Q: Which part of the target does this binder cover?

A: The target is an FlgD/Vpr Ig-like domain-containing protein from a WOR-3 bacterium, and the binder is a nanobody. The site centers on the target's strand residues Tyr35 to Arg39, with Val27 to Lys29 alongside and a loop from Asp41 to Arg48 at one end. It is a mixed surface: a greasy patch of Phe3, Val27, Cys31, Tyr36 and Val38, ringed by basic Arg28, Lys29, Arg37 and Arg39, with acidic Asp41 and Asp45 in the loop. Everything here, structures and binding changes alike, is a computational model's forecast, not an observation.

Q: Here are the two starting chains, each numbered sequentially from its first residue.
Target sequence: MRFGVPERVEVEVVVYDAVGRLVCSLVRKSCEPGYYRVRWDGCDDLGRAVASGIYFVRFHAGNWTRTKKAILIR
Starting binder sequence: QVQLQESGGGLVQSGGSLRLSCAASRNISNLVWVGWYRQAPGNQRELVASIYDDRPPVYVDSVKGRFTISRDIAENTVYLQMNSLNPEDTAVYYCKGLFLINNEFETYWGKGTQVTVSS

A model of the two together, with the target as the first chain:
Amino acid sequence: MRFGVPERVEVEVVVYDAVGRLVCSLVRKSCEPGYYRVRWDGCDDLGRAVASGIYFVRFHAGNWTRTKKAILIR
Amino acid sequence: QVQLQESGGGLVQSGGSLRLSCAASRNISNLVWVGWYRQAPGNQRELVASIYDDRPPVYVDSVKGRFTISRDIAENTVYLQMNSLNPEDTAVYYCKGLFLINNEFETYWGKGTQVTVSS
């Protein structure tokens, strides 16, 4: 999954399930401007594999937020 | 790909000390976040201590003052120094690392090392 960072800002990337429950926090880091990739291994914050299905990845950078749908096939 | 390997676990008497090591197959200068987790029988895995970037380490209350997390870039290893151990610290201990390599964020888990504290 790819995302762009337009200016130096703290980036948070979080995964939610279809009913809005938190699954895991993938990234929390100040990033320089650029294009980045994040790979979710399909696991929750405890390292347990989650079920196949639809998940949502929220990107938060400074004052803006973007959410992308992710489909996990196991 | 990054591999994490824990070592340093074992059996120790209450009040004793152990130092766990988490060796990385990639340079830990690329390590954005690292944490030690533990899982006792019948419990969920829990975070024990972590380092985020260049910020000071964070600890859960039950280990504050007893455990110290650190990194050694020259040895490419993350450590957990555990002092004043008690039987409630008995668990399998895991390291987890978030790496940023070629602008790609990826998380890796170690396979765990057993720590047993006898009374």

Q: The first trial is Asn102→Glu, in the binder's CDR3. Asn102 makes a backbone hydrogen bond to the target's Arg37. After this swap, does the binder bind the target more or less avidly?

A: Much more avidly, by prediction, so Glu102 is carried forward in the current lead. Oddly, Glu102 shows no steady contact of its own. Elsewhere, the binder's Trp33 gains a hydrogen bond to the backbone of the target's Leu26, while Tyr52 and Asp53 lose contacts with Lys29. A plausible reason is that a negative charge suits the basic surroundings even without a lasting partner.

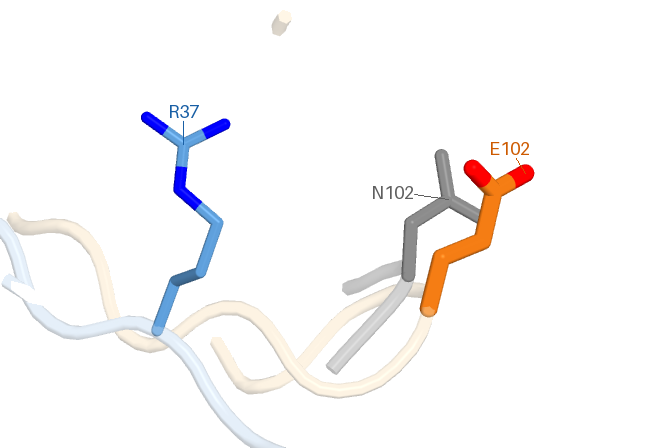
Close-up of Asn102→Glu, with the old side chain in gray, the new one in orange and the target's Arg37 in blue. Here and below, any dashes link polar atoms that lie close in one sampled model; a bond that most other predictions lack is treated as absent in the text.

Q: Next is Leu98→Arg, also in CDR3. Leu98 only grazes the target's Leu26 and Val27. True or false: this variant binds the target less tightly than the current lead does?

A: True, it is predicted to bind less tightly, and Leu98 stays. Arg98 does find contacts, with side-chain hydrogen bonds to the backbone of Ser25 and Leu26 and packing against Leu26. But Trp33 loses its own hydrogen bond to Leu26. Perhaps the longer, charged side chain costs more here than its new contacts repay.

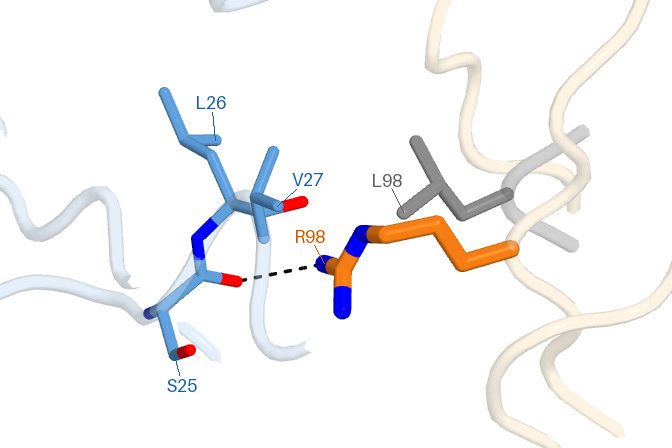
Close-up of Leu98→Arg beside the target's Ser25, Leu26 and Val27.

Q: Now Glu106→Asp, near the end of CDR3. Glu106 packs against the target's Arg39 and forms a salt bridge with it. For binding to the target, is this an upgrade or a downgrade?

A: An upgrade, the model predicts, and Asp106 joins Glu102 in the current lead. The contacts don't explain the gain: Asp106 still packs against Arg39, but the salt bridge no longer registers. What can be said is that the swap keeps the negative charge facing a basic residue, on a shorter side chain.

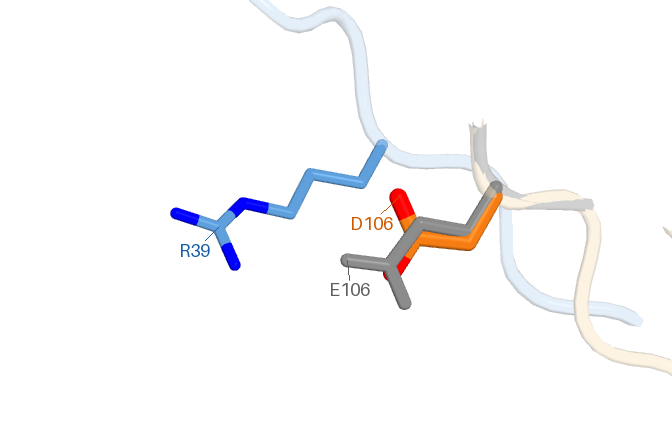
Close-up of Glu106→Asp beside the target's Arg39.

Q: The next trial is Tyr52→Trp, in CDR2. Tyr52 rests against the target's Arg28, and its side chain hydrogen-bonds to that residue's backbone. I only have budget for variants that improve binding. Does this one qualify?

A: It doesn't; predicted binding drops sharply, and Tyr52 stays. Trp52 spreads over Ser25, Val27 and Arg28, yet the hydrogen bond to Arg28 is gone, as is Trp33's to Leu26. The likely lesson is that extra aromatic surface does not make up for the lost polar contacts.

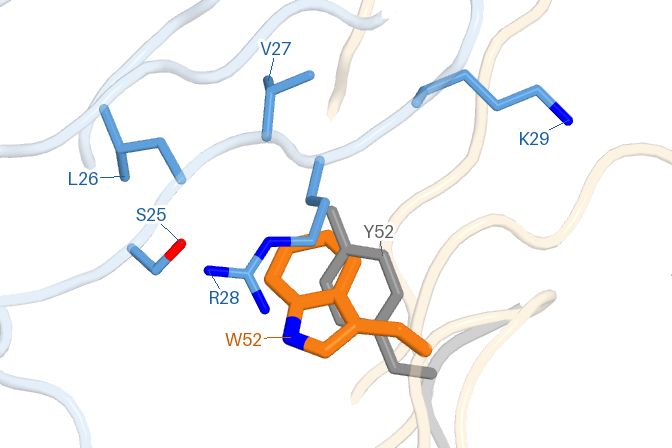
Close-up of Tyr52→Trp beside the target's Ser25, Leu26, Val27, Arg28 and Lys29.

Q: Leu98→Arg comes up again, this time on the lead that carries Asp106. Leu98 still only brushes Leu26 and Val27. Is binding impaired by the swap?

A: Yes, and badly, according to the prediction; Leu98 stays. Arg98 hydrogen-bonds to the backbone of Ser25 and packs against Leu26, while the binder's Lys96 turns from the target's Asp41 to Asp45. Trp33 again loses its bond to Leu26. As before, the inference is that a bulky, charged side chain disturbs more than it contributes.

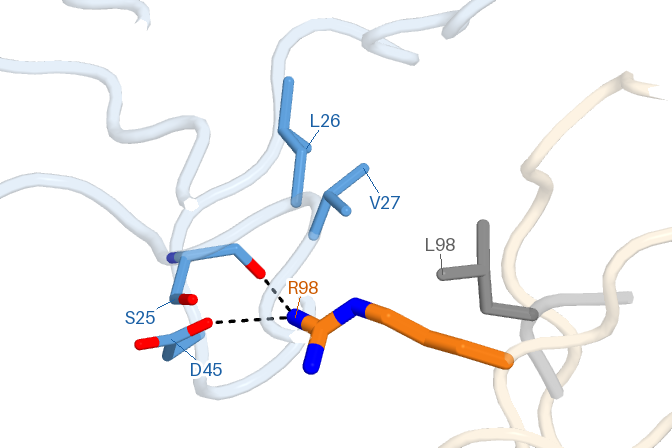
Close-up of Leu98→Arg, on the lead with Asp106, beside the target's Ser25, Leu26, Val27 and Asp45.

Q: Then Thr107→Pro, at the end of CDR3. Thr107 hydrogen-bonds to the target's Asp41. After this swap, does the binder hold the target more or less avidly?

A: More avidly, the model expects, so Pro107 enters the current lead with Glu102 and Asp106. Pro107 packs against Arg39 and Asp41, and its backbone hydrogen-bonds to Arg39. Asp53 also regains a salt bridge with Lys29, though Glu104 loses its salt bridge with Arg37. Proline's compact, nonpolar ring probably suits this spot through packing.

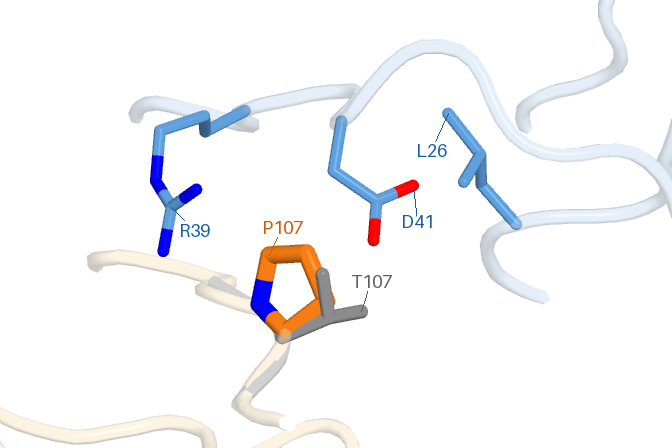
Close-up of Thr107→Pro beside the target's Leu26, Arg39 and Asp41.

Q: The same position again: Pro107→Asp. Pro107 packs against Arg39 and Asp41 and makes that backbone hydrogen bond to Arg39. True or false: the variant binds less tightly than the current lead?

A: True, and by a wide margin in the prediction; Pro107 stays. The model no longer settles on a reliable placement for the complex, so there are no new contacts to read. One likely cause is charge: an aspartate here would sit near the target's own Asp41, and like charges repel.

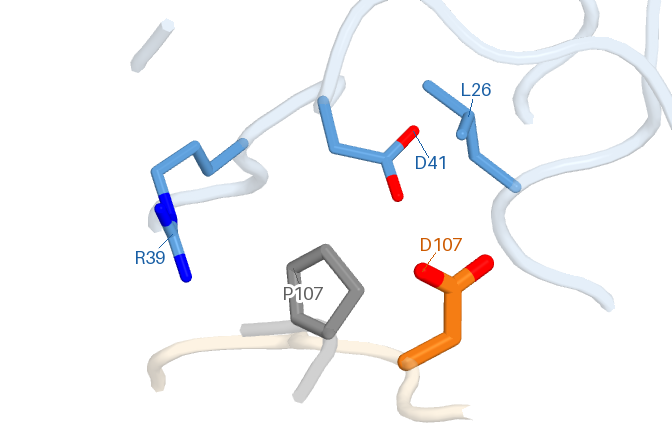
Close-up of Pro107→Asp beside the target's Leu26, Arg39 and Asp41.

Q: Over to CDR2 for Arg55→Asp. In the current lead, Arg55 sits close to the target's Arg28, positive near positive. Upgrade or downgrade?

A: Neither; it is a sideways move, with predicted binding about the same, and Arg55 stays. Asp55 does form a salt bridge with Arg28, and Glu104 regains one with Arg37, but Asp53 loses its salt bridge with Lys29. The gains and the loss may roughly cancel.

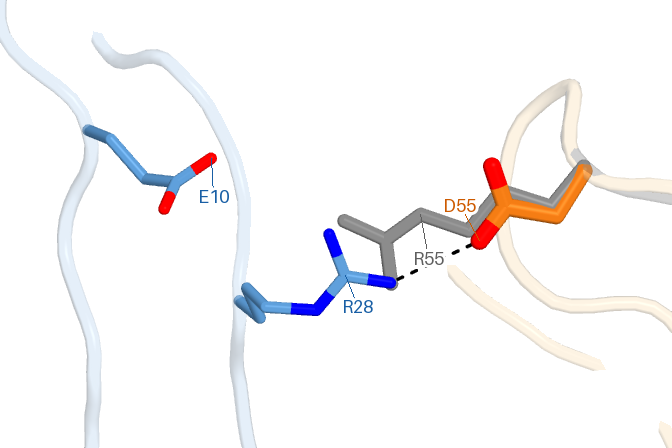
Close-up of Arg55→Asp beside the target's Glu10 and Arg28.

Q: Arg55→Gln tries the neutral option at that position, again replacing an arginine that sits near Arg28. Does it qualify for a budget reserved for improvements?

A: It doesn't; predicted binding is flat, and the current lead is unchanged. Gln55 removes the like charge but makes no steady contact with the target. With positive, negative and neutral side chains all scoring alike, this position seems to matter little.

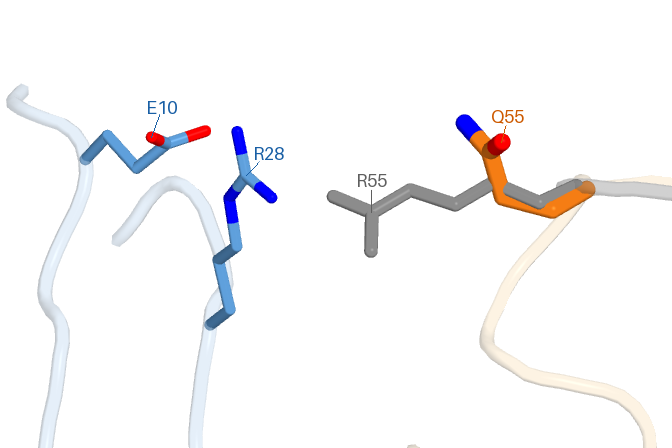
Close-up of Arg55→Gln beside the target's Glu10 and Arg28.

Q: Next is Phe105→Trp, in the middle of CDR3. Phe105 packs against the target's Phe3, Val27, Cys31, Tyr36 and Val38, and its backbone pairs with Arg37 and Arg39. Is binding impaired?

A: Yes, severely, in the model's estimate, and Phe105 stays. No dependable pose emerges for the variant, so its contacts can't be described. Tryptophan is also aromatic but larger, so the greasy patch may simply lack room for it.

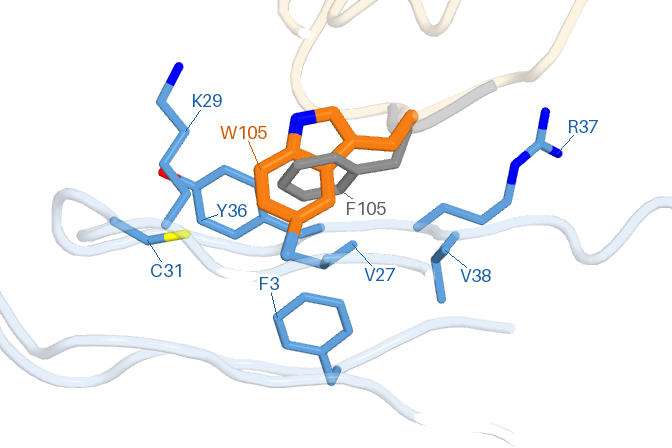
Close-up of Phe105→Trp beside the target's Phe3, Val27, Lys29, Cys31, Tyr36, Arg37 and Val38.

Q: Its neighbor follows: Asn103→Val. The Asn103 side chain hydrogen-bonds to the backbone of the target's Tyr35 and packs against Tyr36, while its backbone pairs with Arg37. After the swap, is binding more or less avid?

A: Far less avid, by prediction, so Asn103 stays. The model loses confidence in how the two proteins meet. Valine's side chain cannot form hydrogen bonds, so the link to Tyr35 would have to go, which is a reasonable explanation for the drop.

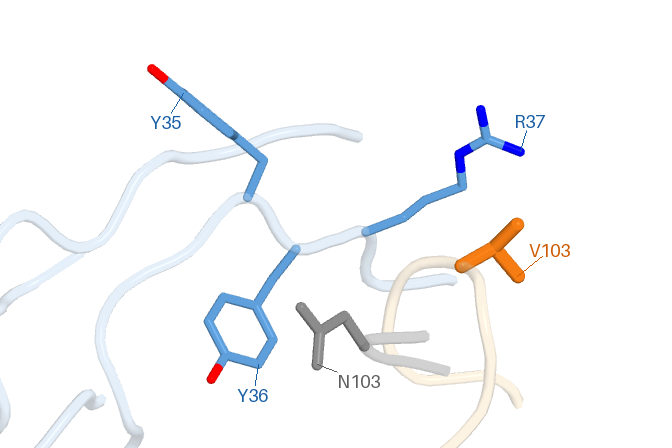
Close-up of Asn103→Val, with the variant laid onto the earlier design's pose, beside the target's Tyr35, Tyr36 and Arg37.

Q: Back to position 107 with Pro107→Ala, which replaces the proline that packs against Arg39 and Asp41. True or false: this variant binds less tightly than the current lead?

A: True, much less tightly in the prediction, and Pro107 stays. Ala107 hardly meets Asp41, and the contacts with Arg39 vanish. The binder's framework Arg45 also lets go of the target's Gly47. Alanine is small and probably leaves too little surface to pack.

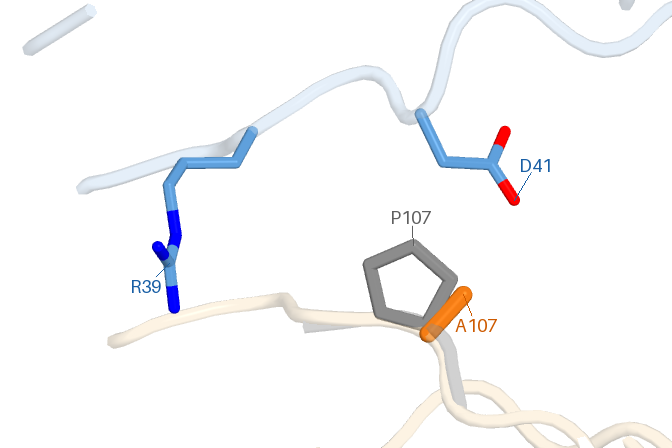
Close-up of Pro107→Ala beside the target's Arg39 and Asp41.

Q: Now CDR1, with Trp33→Ile. The Trp33 side chain hydrogen-bonds to the backbone of the target's Leu26. Upgrade or downgrade?

A: A downgrade, the model predicts, though not among the steepest; Trp33 stays. Ile33 only skims Leu26, while Phe105 picks up some packing against Lys29. Isoleucine has no side-chain group for hydrogen bonding, so the lost bond to Leu26 is the likely cost.

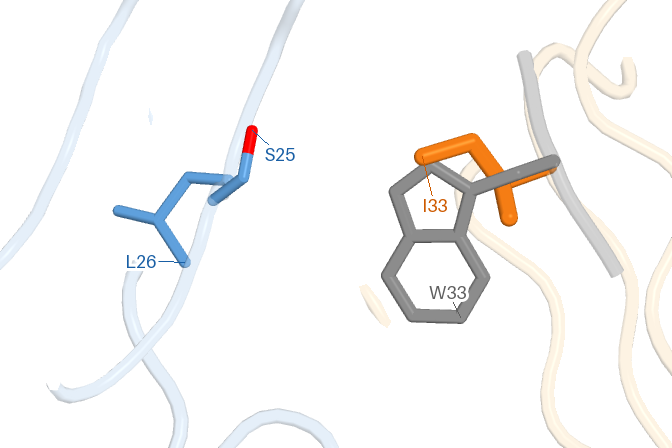
Close-up of Trp33→Ile beside the target's Ser25 and Leu26.

Q: Lys96→Leu, at the start of CDR3, removes a side chain that forms a salt bridge with the target's Asp41. Does it earn a place among improving variants?

A: It doesn't; predicted binding falls steeply, and Lys96 stays. Again the model offers no trustworthy arrangement of the complex. Leucine carries no charge, so it cannot answer Asp41 as lysine does, and that probably accounts for much of the loss.

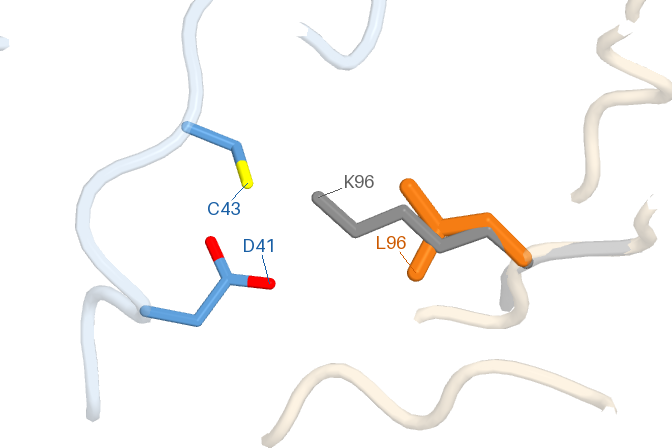
Close-up of Lys96→Leu, with the variant laid onto the earlier design's pose, beside the target's Asp41 and Cys43.

Q: Leu98→Tyr returns to the residue that lightly touches Leu26 and Val27. Is binding impaired?

A: Yes, heavily, the prediction says, and Leu98 stays. Tyr98 packs against Leu26, and Asp106 now packs against Arg39, so the listed contacts don't explain the loss. Like arginine, tyrosine is bulkier and more polar than leucine, which hints that this spot tolerates neither well.

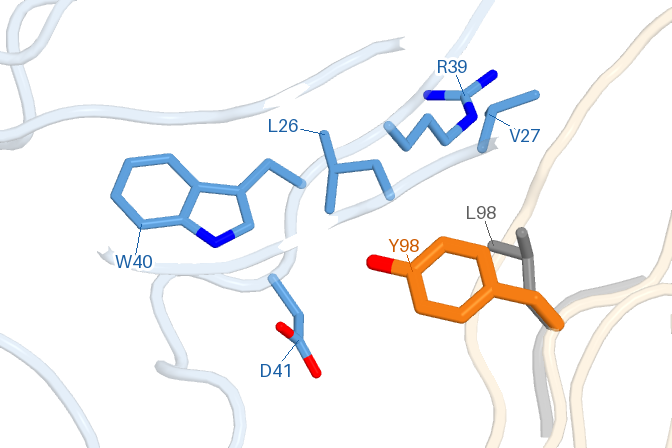
Close-up of Leu98→Tyr beside the target's Leu26, Val27, Arg39, Trp40 and Asp41.

Q: And Phe105→Leu, replacing the phenylalanine that fills the patch of Phe3, Val27, Cys31, Tyr36 and Val38. More avid or less?

A: Far less avid, in the model's view, so Phe105 stays. No convincing pose comes out for this variant either. Leucine is greasy but smaller and not aromatic. Since the larger tryptophan also fails, phenylalanine's size seems to be what the patch accepts.

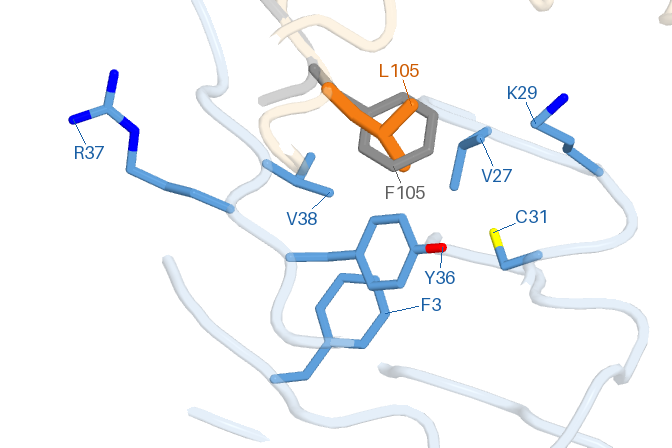
Close-up of Phe105→Leu beside the target's Phe3, Val27, Lys29, Cys31, Tyr36, Arg37 and Val38.

Q: Which design stands at the end?

A: The one combining Asn102→Glu, Glu106→Asp and Thr107→Pro, predicted to bind far better than the starting design.
Final binder sequence: QVQLQESGGGLVQSGGSLRLSCAASRNISNLVWVGWYRQAPGNQRELVASIYDDRPPVYVDSVKGRFTISRDIAENTVYLQMNSLNPEDTAVYYCKGLFLIENEFDPYWGKGTQVTVSS

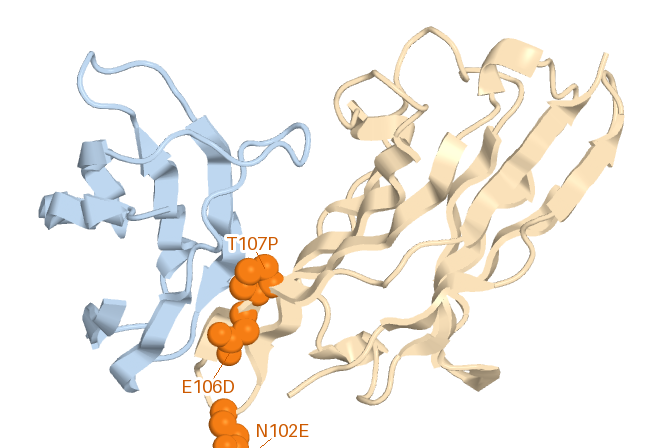
The whole final complex, with the target in pale blue, the binder in pale orange and the side chains that differ from the start as orange spheres.

Q: What does this target want from a binder?

A: The predictions favor a CDR3 that lies along Tyr35 to Arg39 with each side chain matched to its neighbor. Position 105 needs phenylalanine in the greasy patch; both a larger and a smaller replacement fail. Position 103 needs a polar side chain, such as asparagine, that can reach the backbone of Tyr35. Position 96 wants a positive charge for Asp41.

Acidic residues look favorable at 102 and 106, near Arg37 and Arg39, with aspartate preferred over glutamate at 106 for reasons the contacts leave open. Position 107 favors proline over threonine, alanine or aspartate.

Outside CDR3, the predictions favor keeping Tyr52 and Trp33, whose side chains hydrogen-bond to the backbone of Arg28 and Leu26. Position 55 appears free to vary, at least among the three residues compared.

What to avoid is bulk with added polarity at 98, an acid beside Asp41 at 107, and greasy replacements for Asn103 or Lys96. New contacts alone are a poor guide: Arg98, Tyr98 and Trp52 all gain some and are still predicted to bind worse.